# Designing a minibinder for a protein adenylyltransferase

The binder covers a mostly helical surface of a protein adenylyltransferase from Gammaproteobacteria, where nonpolar side chains lie among charged ones and exposed loop backbone. All structures and binding effects here are computed predictions rather than measurements.

Target sequence: MAALSEGHLAFGHISGWHCQWLGNVYDWAGRLRNANLAKDGFQFASADRIPLLIAGFDKQFLSRSGELKSFAHLELVRYLAECHVEFILIHPFREGNGRLSRLLCDVLSVQAGKGLLDYSLWDEHKAFYFKAIQAGVSGNYSPMMQLVSDILPD

Starting binder, 91 residues: MTEEEKQEMEKGLKSVAGKPLDPEKLLELVEKLVELMEKEENLTKLIKHEVQILKNMIANNDKMTDTDWEIMHRIAVSLLKSAKGEDPDYV

The predicted pose of the binder on its target:
């Protein structure tokens, strides 16, 4: 855990966390899903597009994790909100994406100097949380920015 | 787990979530949670795995970092959600 707060992140690290967590449970742990998935009628990224979306995600978010210490508070809120929404929309693994996405937010928060986050407010407002994810489909990250602002210390 | 046991465990896990997290209180709660979960029938493979992770952490608690204690708390909260029939992934 502490070693992950240093250096450059890449999607391979996230796949590695998934494998470390679930490798003794599922033979597919650490591997991208090959089936399309939905929750409550909402379709996540098409499985065949996941490798392309991951490349973009890595470039847009993970490659810049070393810069986070210099972000102003609102800039960090926006970064974490956008990163979280995009990861959830990609939904790269067959199971465990929710908990893995929050682990990623924690790693980024630690790299930004803010420490681990308390997600209890998100847990209390799951319906709004899911709507915040859906808003990101059209590029509206304001709802997720509110959720991040609620848990990210100033 | 009975409904009373779920409510008491939930109250305990919420009370320990302050910063800094109280390792002694958390350890007590997690030891009890593991005991209660091991009495459950029909646990999924994933839930059994997470119970085993907690057991390993309990056995090695003297080597746990502040981050390790936070991870223990999250696994415990996740297990309780599963026992309550909730989805710990949200999505």
């Amino acid at each position: 855990m502490a070693a992950l707060s240093e250096g450059h992140l890449a999607f391979g690290h996230i796949s590695g966390w998934h494998c470390q967590w679930l490798g003794n449970v599922y033979d597919w742990a650490g591997r991208l899903r090959n089936a399309n998935l939905a929750k409550d009628g909402f379709q996540f990224a098409s499985a065949d597009r996941i490798p392309l979306l991951i490349a973009g995600f890595d470039k847009q978010f993970l490659s810049r994790s070393g810069e986070l210490k210099s972000f102003a508070h609102l800039e960090l809120v926006r970064y974490l909100a956008e990163c979280h929404v995009e990861f959830i929309l990609i939904h790269p693994f067959r199971e465990g994406n929710g908990r893995l996405s929050r682990l990623l937010c924690d790693v980024l928060s630690v790299q930004a100097g803010k420490g681990l986050l308390d997600y209890s407010l998100w847990d209390e407002h799951k319906a709004f949380y899911f709507k915040a994810i859906q808003a990101g489909v059209s590029g509206n990250y304001s709802p997720m920015m509110q959720l991040v602002s609620d848990i990210l210390p100033d | 787990m009975t409904e009373e046991e779920k409510q008491e465990m939930e109250k305990g896990l919420k009370s320990v979530a302050g910063k800094p997290l109280d390792p002694e209180k958390l350890l007590e709660l997690v030891e009890k949670l593991v005991e209660l979960m091991e009495k459950e029938e029909n646990l999924t493979k994933l839930i059994k795995h997470e119970v085993q992770i907690l057991k390993n952490m309990i056995a090695n608690n003297d080597k746990m970092t502040d981050t390790d204690w936070e991870i223990m708390h999250r696994i415990a909260v996740s297990l309780l959600k599963s026992a309550k029939g909730e989805d710990p992934d949200y999505v």

Each trial edits the binder and is compared with the best design so far.

## The target's Leu116 loop and neighboring helices

Trial 1. Binder Leu26, in helix 2, has no lasting target contact. Would L26I help or hurt the interaction?

Result: It helps greatly in the prediction and is carried forward. Ile26 only grazes target Leu116, but binder Ala17, Leu21 and Glu70 gain contacts with target Leu117, Leu116 and Val107, respectively. Any benefit may be indirect.

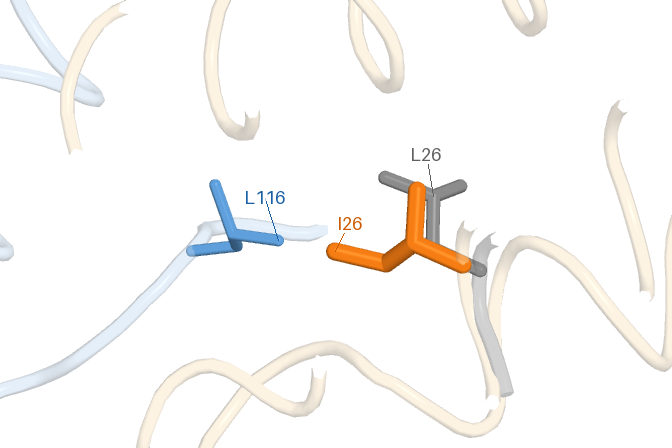
L26I near target Leu116, with the old binder overlaid on the new pose, the old side chain gray, the new orange and the target blue. The close-ups each come from a single predicted structure, whose polar contacts are dashed; the text follows the consensus of the predictions, so the two can differ.

Trial 2. Binder Gly18 and His73 contact target Leu116, while Arg74 pairs with target Asp106, hydrogen-bonds to Leu117's backbone and touches Trp21, Leu103 and Tyr119. What's the verdict on G18K, H73I and R74E?

Result: Unfavorable, with much weaker predicted binding. No reliable pose emerges. Glu74 might repel target Asp106, but the edits cannot be separated.

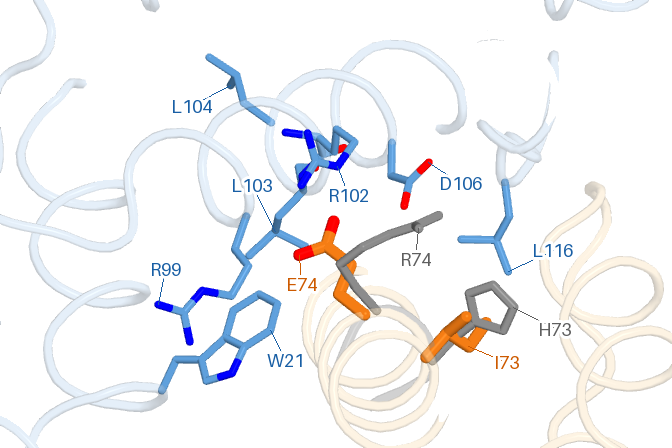
R74E and H73I, overlaid on the earlier pose, near target Trp21, Asp106 and Leu116.

Trial 3. Binder Gly18 bonds backbone to backbone with target Leu116, Leu46 skims target Val25, and Arg74 pairs with target Asp106. Would you expect G18S, L46N and R74K to help?

Result: No, they should greatly hinder engagement. Ser18 and Lys74 keep those interactions and Asn46 meets target Val25, but position 74 loses target Leu117 and Tyr119. Replacing a loop glycine or a helical leucine may also strain the binder.

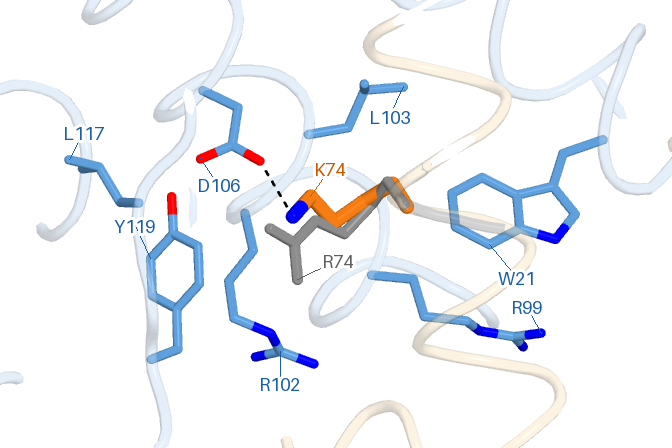
R74K among target Trp21, Asp106, Leu117 and Tyr119.

Trial 4. Binder Ala17 rests against target Leu117 and Asp118, Asp68 brushes target Gln20, and Ser78 meets target Trp21 and Arg99. Would A17S, D68A and S78Y help or hurt?

Result: They are predicted to hurt badly. The binder's placement becomes uncertain, so crowding by the bulky Tyr78 is only a guess.

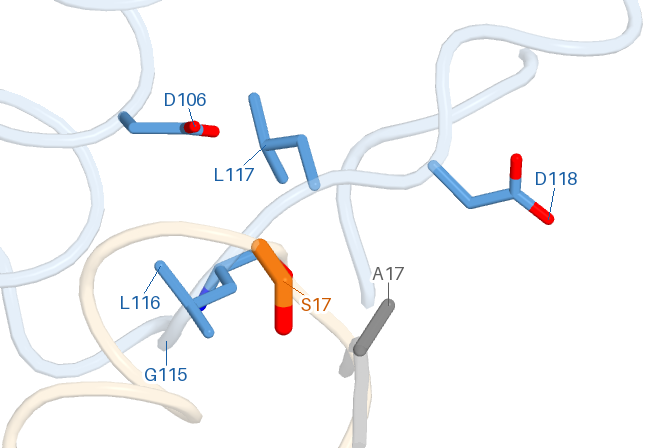
A17S, overlaid on the earlier pose, beside target Leu117 and Asp118.

## Around target Trp21 and Arg99

Trial 5. Binder Glu50 bonds to target Trp21 and Arg99, Ile75 touches that tryptophan, and Tyr90 hydrogen-bonds to target Asp123. What's the verdict on E50D, I75Y and Y90W?

Result: Unfavorable, as modelled binding falls sharply. The shorter Asp50 loses both bonds, and Trp90 adds target Trp122 but loses its hydrogen bond. These losses may outweigh Tyr75's new bonds to the backbone of target Gln20 and Trp21.

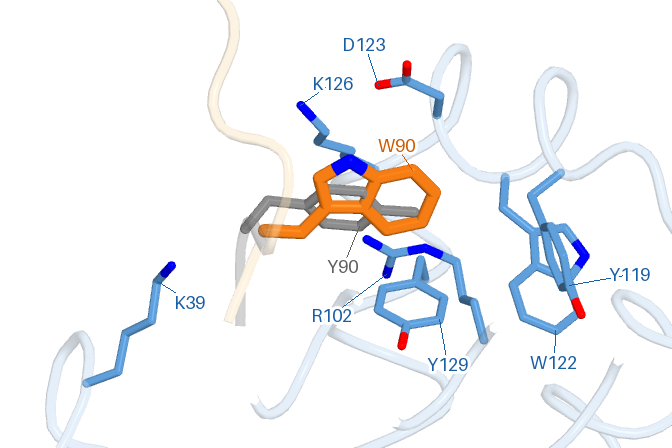
Y90W among target Arg102, Trp122, Asp123 and Tyr129.

Trial 6. Binder His49 hydrogen-bonds to target Trp21's backbone and lies against Asn24 and Val25. Would you expect H49G to help?

Result: No, predicted engagement suffers greatly. Gly49 hardly reaches the target, the pose shifts, and binder Lys14 and Ala17 lose contact with target Asp118. Beyond removing a side chain, flexible glycine may loosen helix 3.

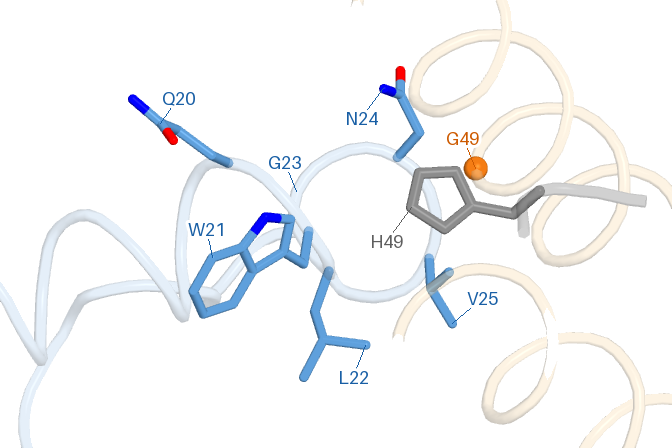
H49G beside target Trp21, Asn24 and Val25.

Trial 7. Binder Leu21 and Glu70 both touch target Leu116, and Arg74 pairs with target Asp106. Would L21K, E70R and R74Y help or hurt?

Result: They hurt computed binding severely, leaving no dependable pose. New positive charges may suit the nonpolar patch around target Leu116 poorly, though no edit is isolated.

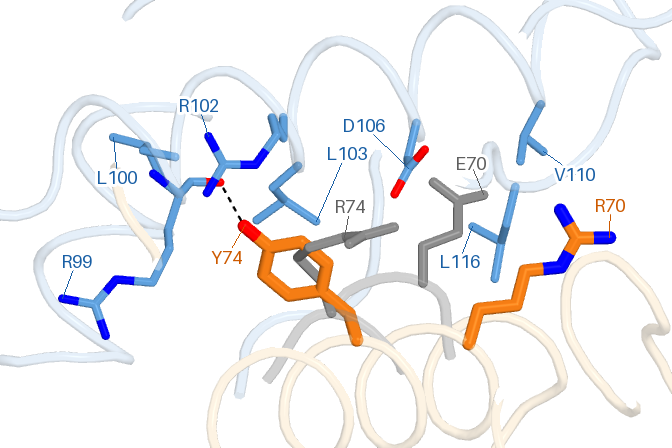
R74Y and E70R near target Leu103, Asp106 and Leu116.

Trial 8. Binder Glu70 covers target Val107, Val110 and Leu116, Ile75 touches target Trp21, and Lys81 forms a salt bridge with target Asp123. What's the verdict on E70L, I75F and K81N?

Result: Indifferent, with no real predicted change, so none is kept. Leu70 and Phe75 retain those partners, while Asn81 loses the bridge. Gains and losses may cancel.

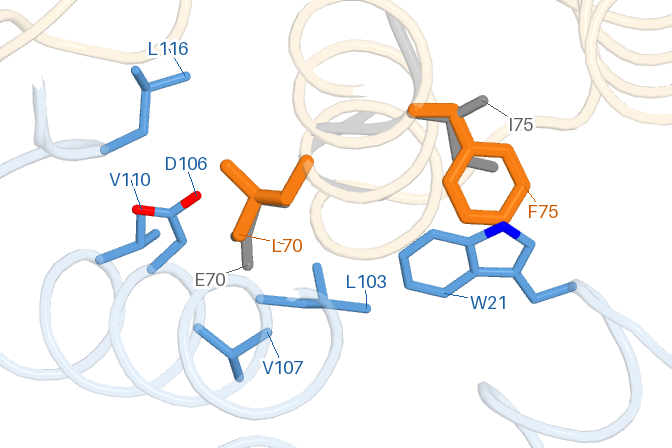
E70L and I75F near target Trp21, Val107, Val110 and Leu116.

Trial 9. Binder Arg74 bonds to target Asp106 and Leu117 while lying against Trp21, Leu103 and Tyr119. Would you expect R74F to help?

Result: Yes, it should help, and it joins the best design so far. Phe74 gives up the polar bonds and nestles against target Trp21, Arg99 and Leu103, while binder Ser78 gains a hydrogen bond to target Arg99. Burying a positive charge near that arginine may cost more than the salt bridge repays.

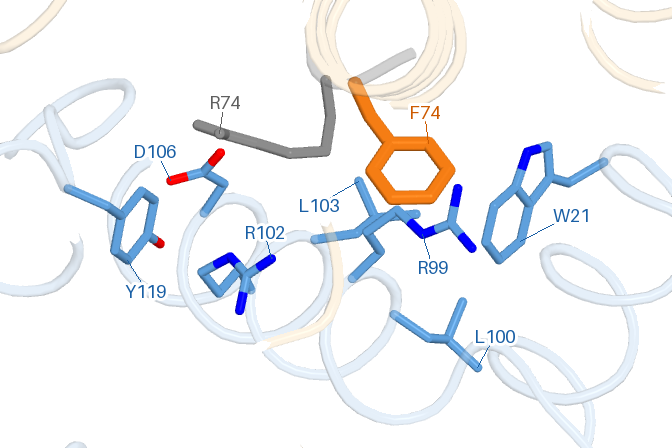
R74F among target Trp21, Arg99, Leu103 and Asp106.

## The target's Val107 patch and the interface edges

Trial 10. Binder Ile53 touches target Trp21, Glu70 covers the target's Val107 patch, and His73 meets target Leu116. Would I53T, E70I and H73N help or hurt?

Result: Neither, really, in the prediction, and they are dropped. Ile70 adds contact with target Asp106 and Asn73 keeps its partner, but Thr53 loses touch, possibly masking a gain.

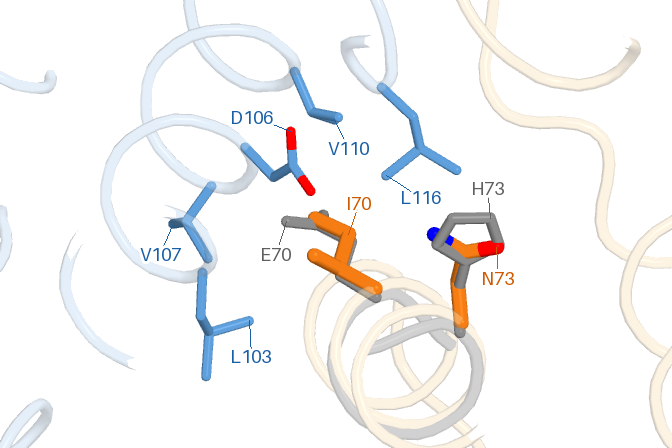
E70I and H73N near target Asp106, Val107 and Leu116.

Trial 11. Binder Lys14 hydrogen-bonds to target Ser120, Ala17 meets target Leu117 and Asp118, and Lys81 pairs with target Asp123. What's the verdict on K14N, A17W and K81Y?

Result: Indifferent for modelled binding, so none is kept. Trp17 retains alanine's partners, while Asn14 and Tyr81 disengage. A new backbone bond from binder Lys19 to target Leu116 may compensate.

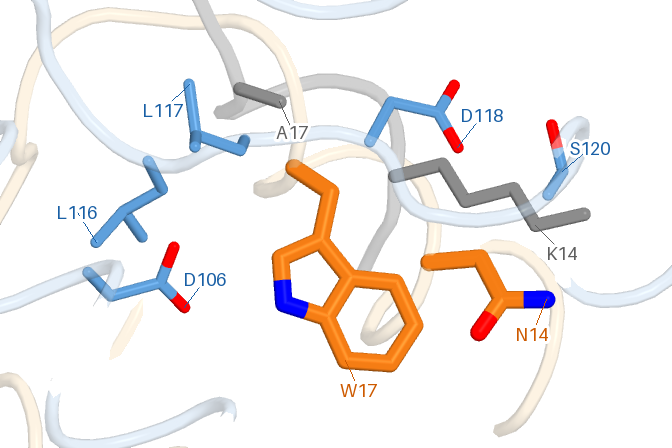
A17W and K14N beside target Leu117, Asp118 and Ser120.

Trial 12. Binder Ala17 lies along target Leu117 and Asp118, His49 bonds to target Trp21's backbone, and Glu70 covers target Val107, Val110 and Leu116. Would you expect A17T, H49S and E70I to help?

Result: Yes, predicted engagement improves, and all three are carried forward. Thr17 adds target Leu116 and Ile70 adds target Asp106, while Ser49 makes only glancing contact. Isoleucine plausibly suits this nonpolar patch better than glutamate, but the credit belongs to the set.

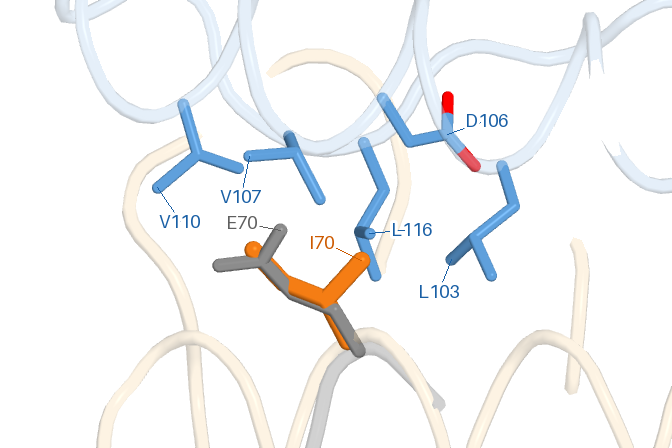
E70I against target Asp106, Val107, Val110 and Leu116.

Trial 13. Binder Lys45 leans on target Val25. Would K45E help or hurt?

Result: Neither, as modelled, so lysine stays. Glu45 just brushes the valine, and with no charged partner, the sign of the charge probably matters little.

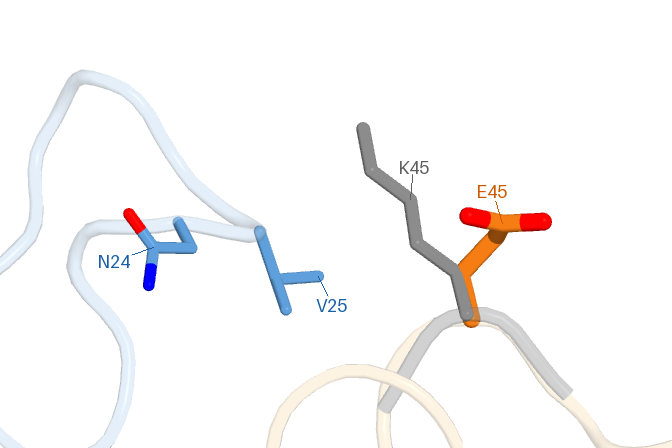
K45E beside target Asn24 and Val25.

Trial 14. Binder Ile26 grazes target Leu116. What's the verdict on the reversal I26L?

Result: Indifferent, with similar predicted binding, and isoleucine stays. Leu26 again has no lasting contact. The contacts do not explain the contrast with trial 1, though intervening edits may make this position less important.

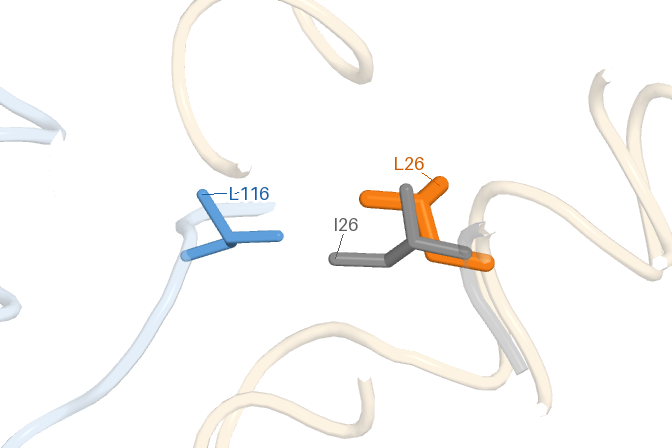
I26L near target Leu116.

## The surface from target Trp21 to Leu103

Trial 15. Binder Ile53 rests on target Trp21. Would you expect I53V to help?

Result: No, computed engagement seems unaffected, and the edit is dropped. The smaller Val53 only skims target Gln20, Trp21 and Asn24. Binder Ile75 now reaches the tryptophan, perhaps making up the difference.

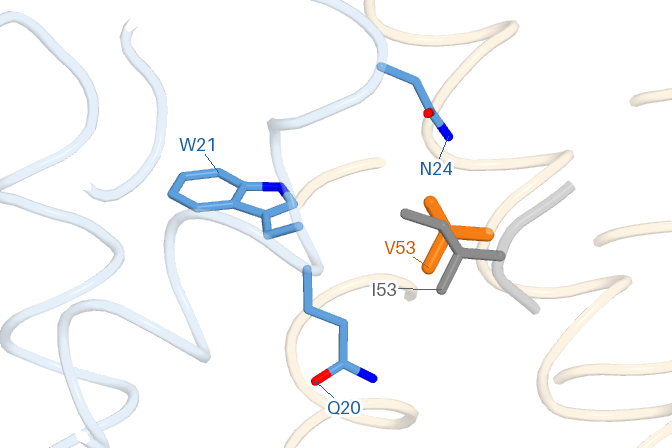
I53V beside target Gln20, Trp21 and Asn24.

Trial 16. Binder Ser49 lightly touches target Trp21, Asn24 and Val25, Phe74 meets target Trp21, Arg99 and Leu103, and Lys84 has no regular partner. Would S49N, F74S and K84M help or hurt?

Result: Neither, by prediction, so none is kept. Ser74 only grazes target Leu103, and Met84 stays uninvolved. Asn49 restores the bond to target Trp21's backbone, which may compensate, or the phenyl ring may be dispensable.

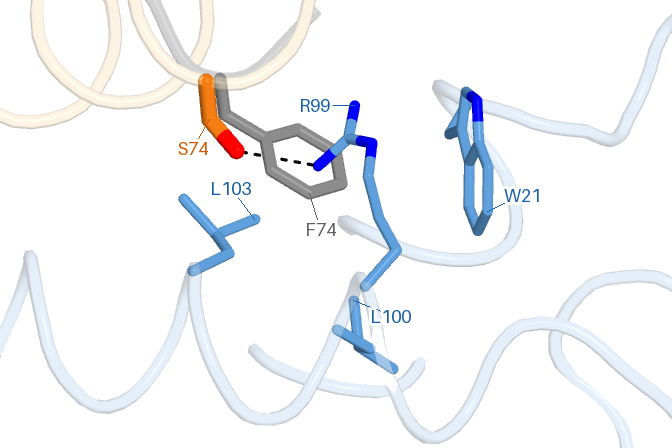
F74S among target Trp21, Arg99 and Leu103.

Trial 17. Binder Phe74 sits against target Trp21, Arg99 and Leu103. What's the verdict on F74A alone?

Result: Indifferent, with no real change in expected binding, so phenylalanine stays. Ala74 still touches target Trp21, now joined by binder Ile75 and Ser78. This suggests that R74F helps more by removing arginine than by adding a ring.

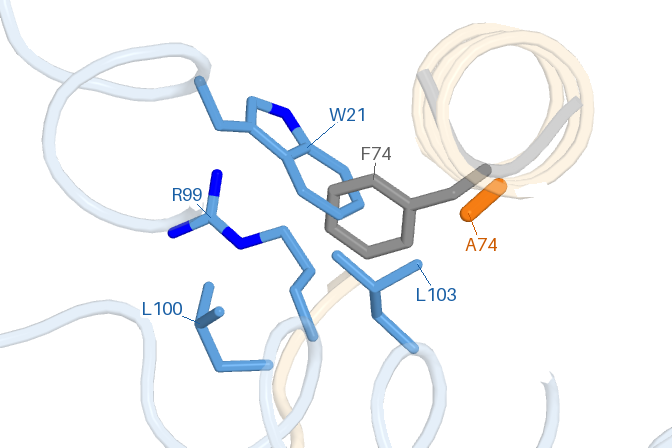
F74A among target Trp21, Arg99 and Leu103.

## What this target wants from a binder

The best design overall comes from trial 12. It carries A17T, L26I, H49S, E70I and R74F, and is predicted to bind far better than the start.

Final sequence: MTEEEKQEMEKGLKSVTGKPLDPEKILELVEKLVELMEKEENLTKLIKSEVQILKNMIANNDKMTDTDWIIMHFIAVSLLKSAKGEDPDYV

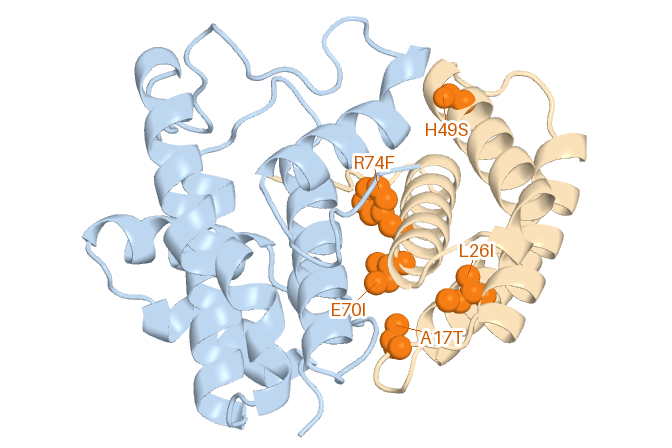
The final complex, with the target pale blue, the binder pale orange and side chains that differ from the start as orange spheres.

The predictions favor a largely nonpolar face on binder helix 4, with Ile70 over target Val107, Val110 and Leu116, and Ile71 against target Trp17, Gln20 and Leu103. Binder position 74 appears to prefer an uncharged side chain, which need not be large.

Around this center, the favored design lays Thr17, Gly18 and Leu21 along the target's Leu116 loop, and hydrogen-bonds Glu50 and Ser78 to target Trp21 and Arg99, respectively. In its tail, Asp89 pairs with target Arg99, while Tyr90 and Val91 cover target Tyr129. None of these is tested alone.

Binder positions 45 and 53 tolerate the single edits tried, and isoleucine at 26 matches or beats leucine. The predictions argue against glycine at 49 and, less certainly because the edits come in groups, against added charge facing the target's Leu116 patch, a shorter acid at 50 or bulk at 78.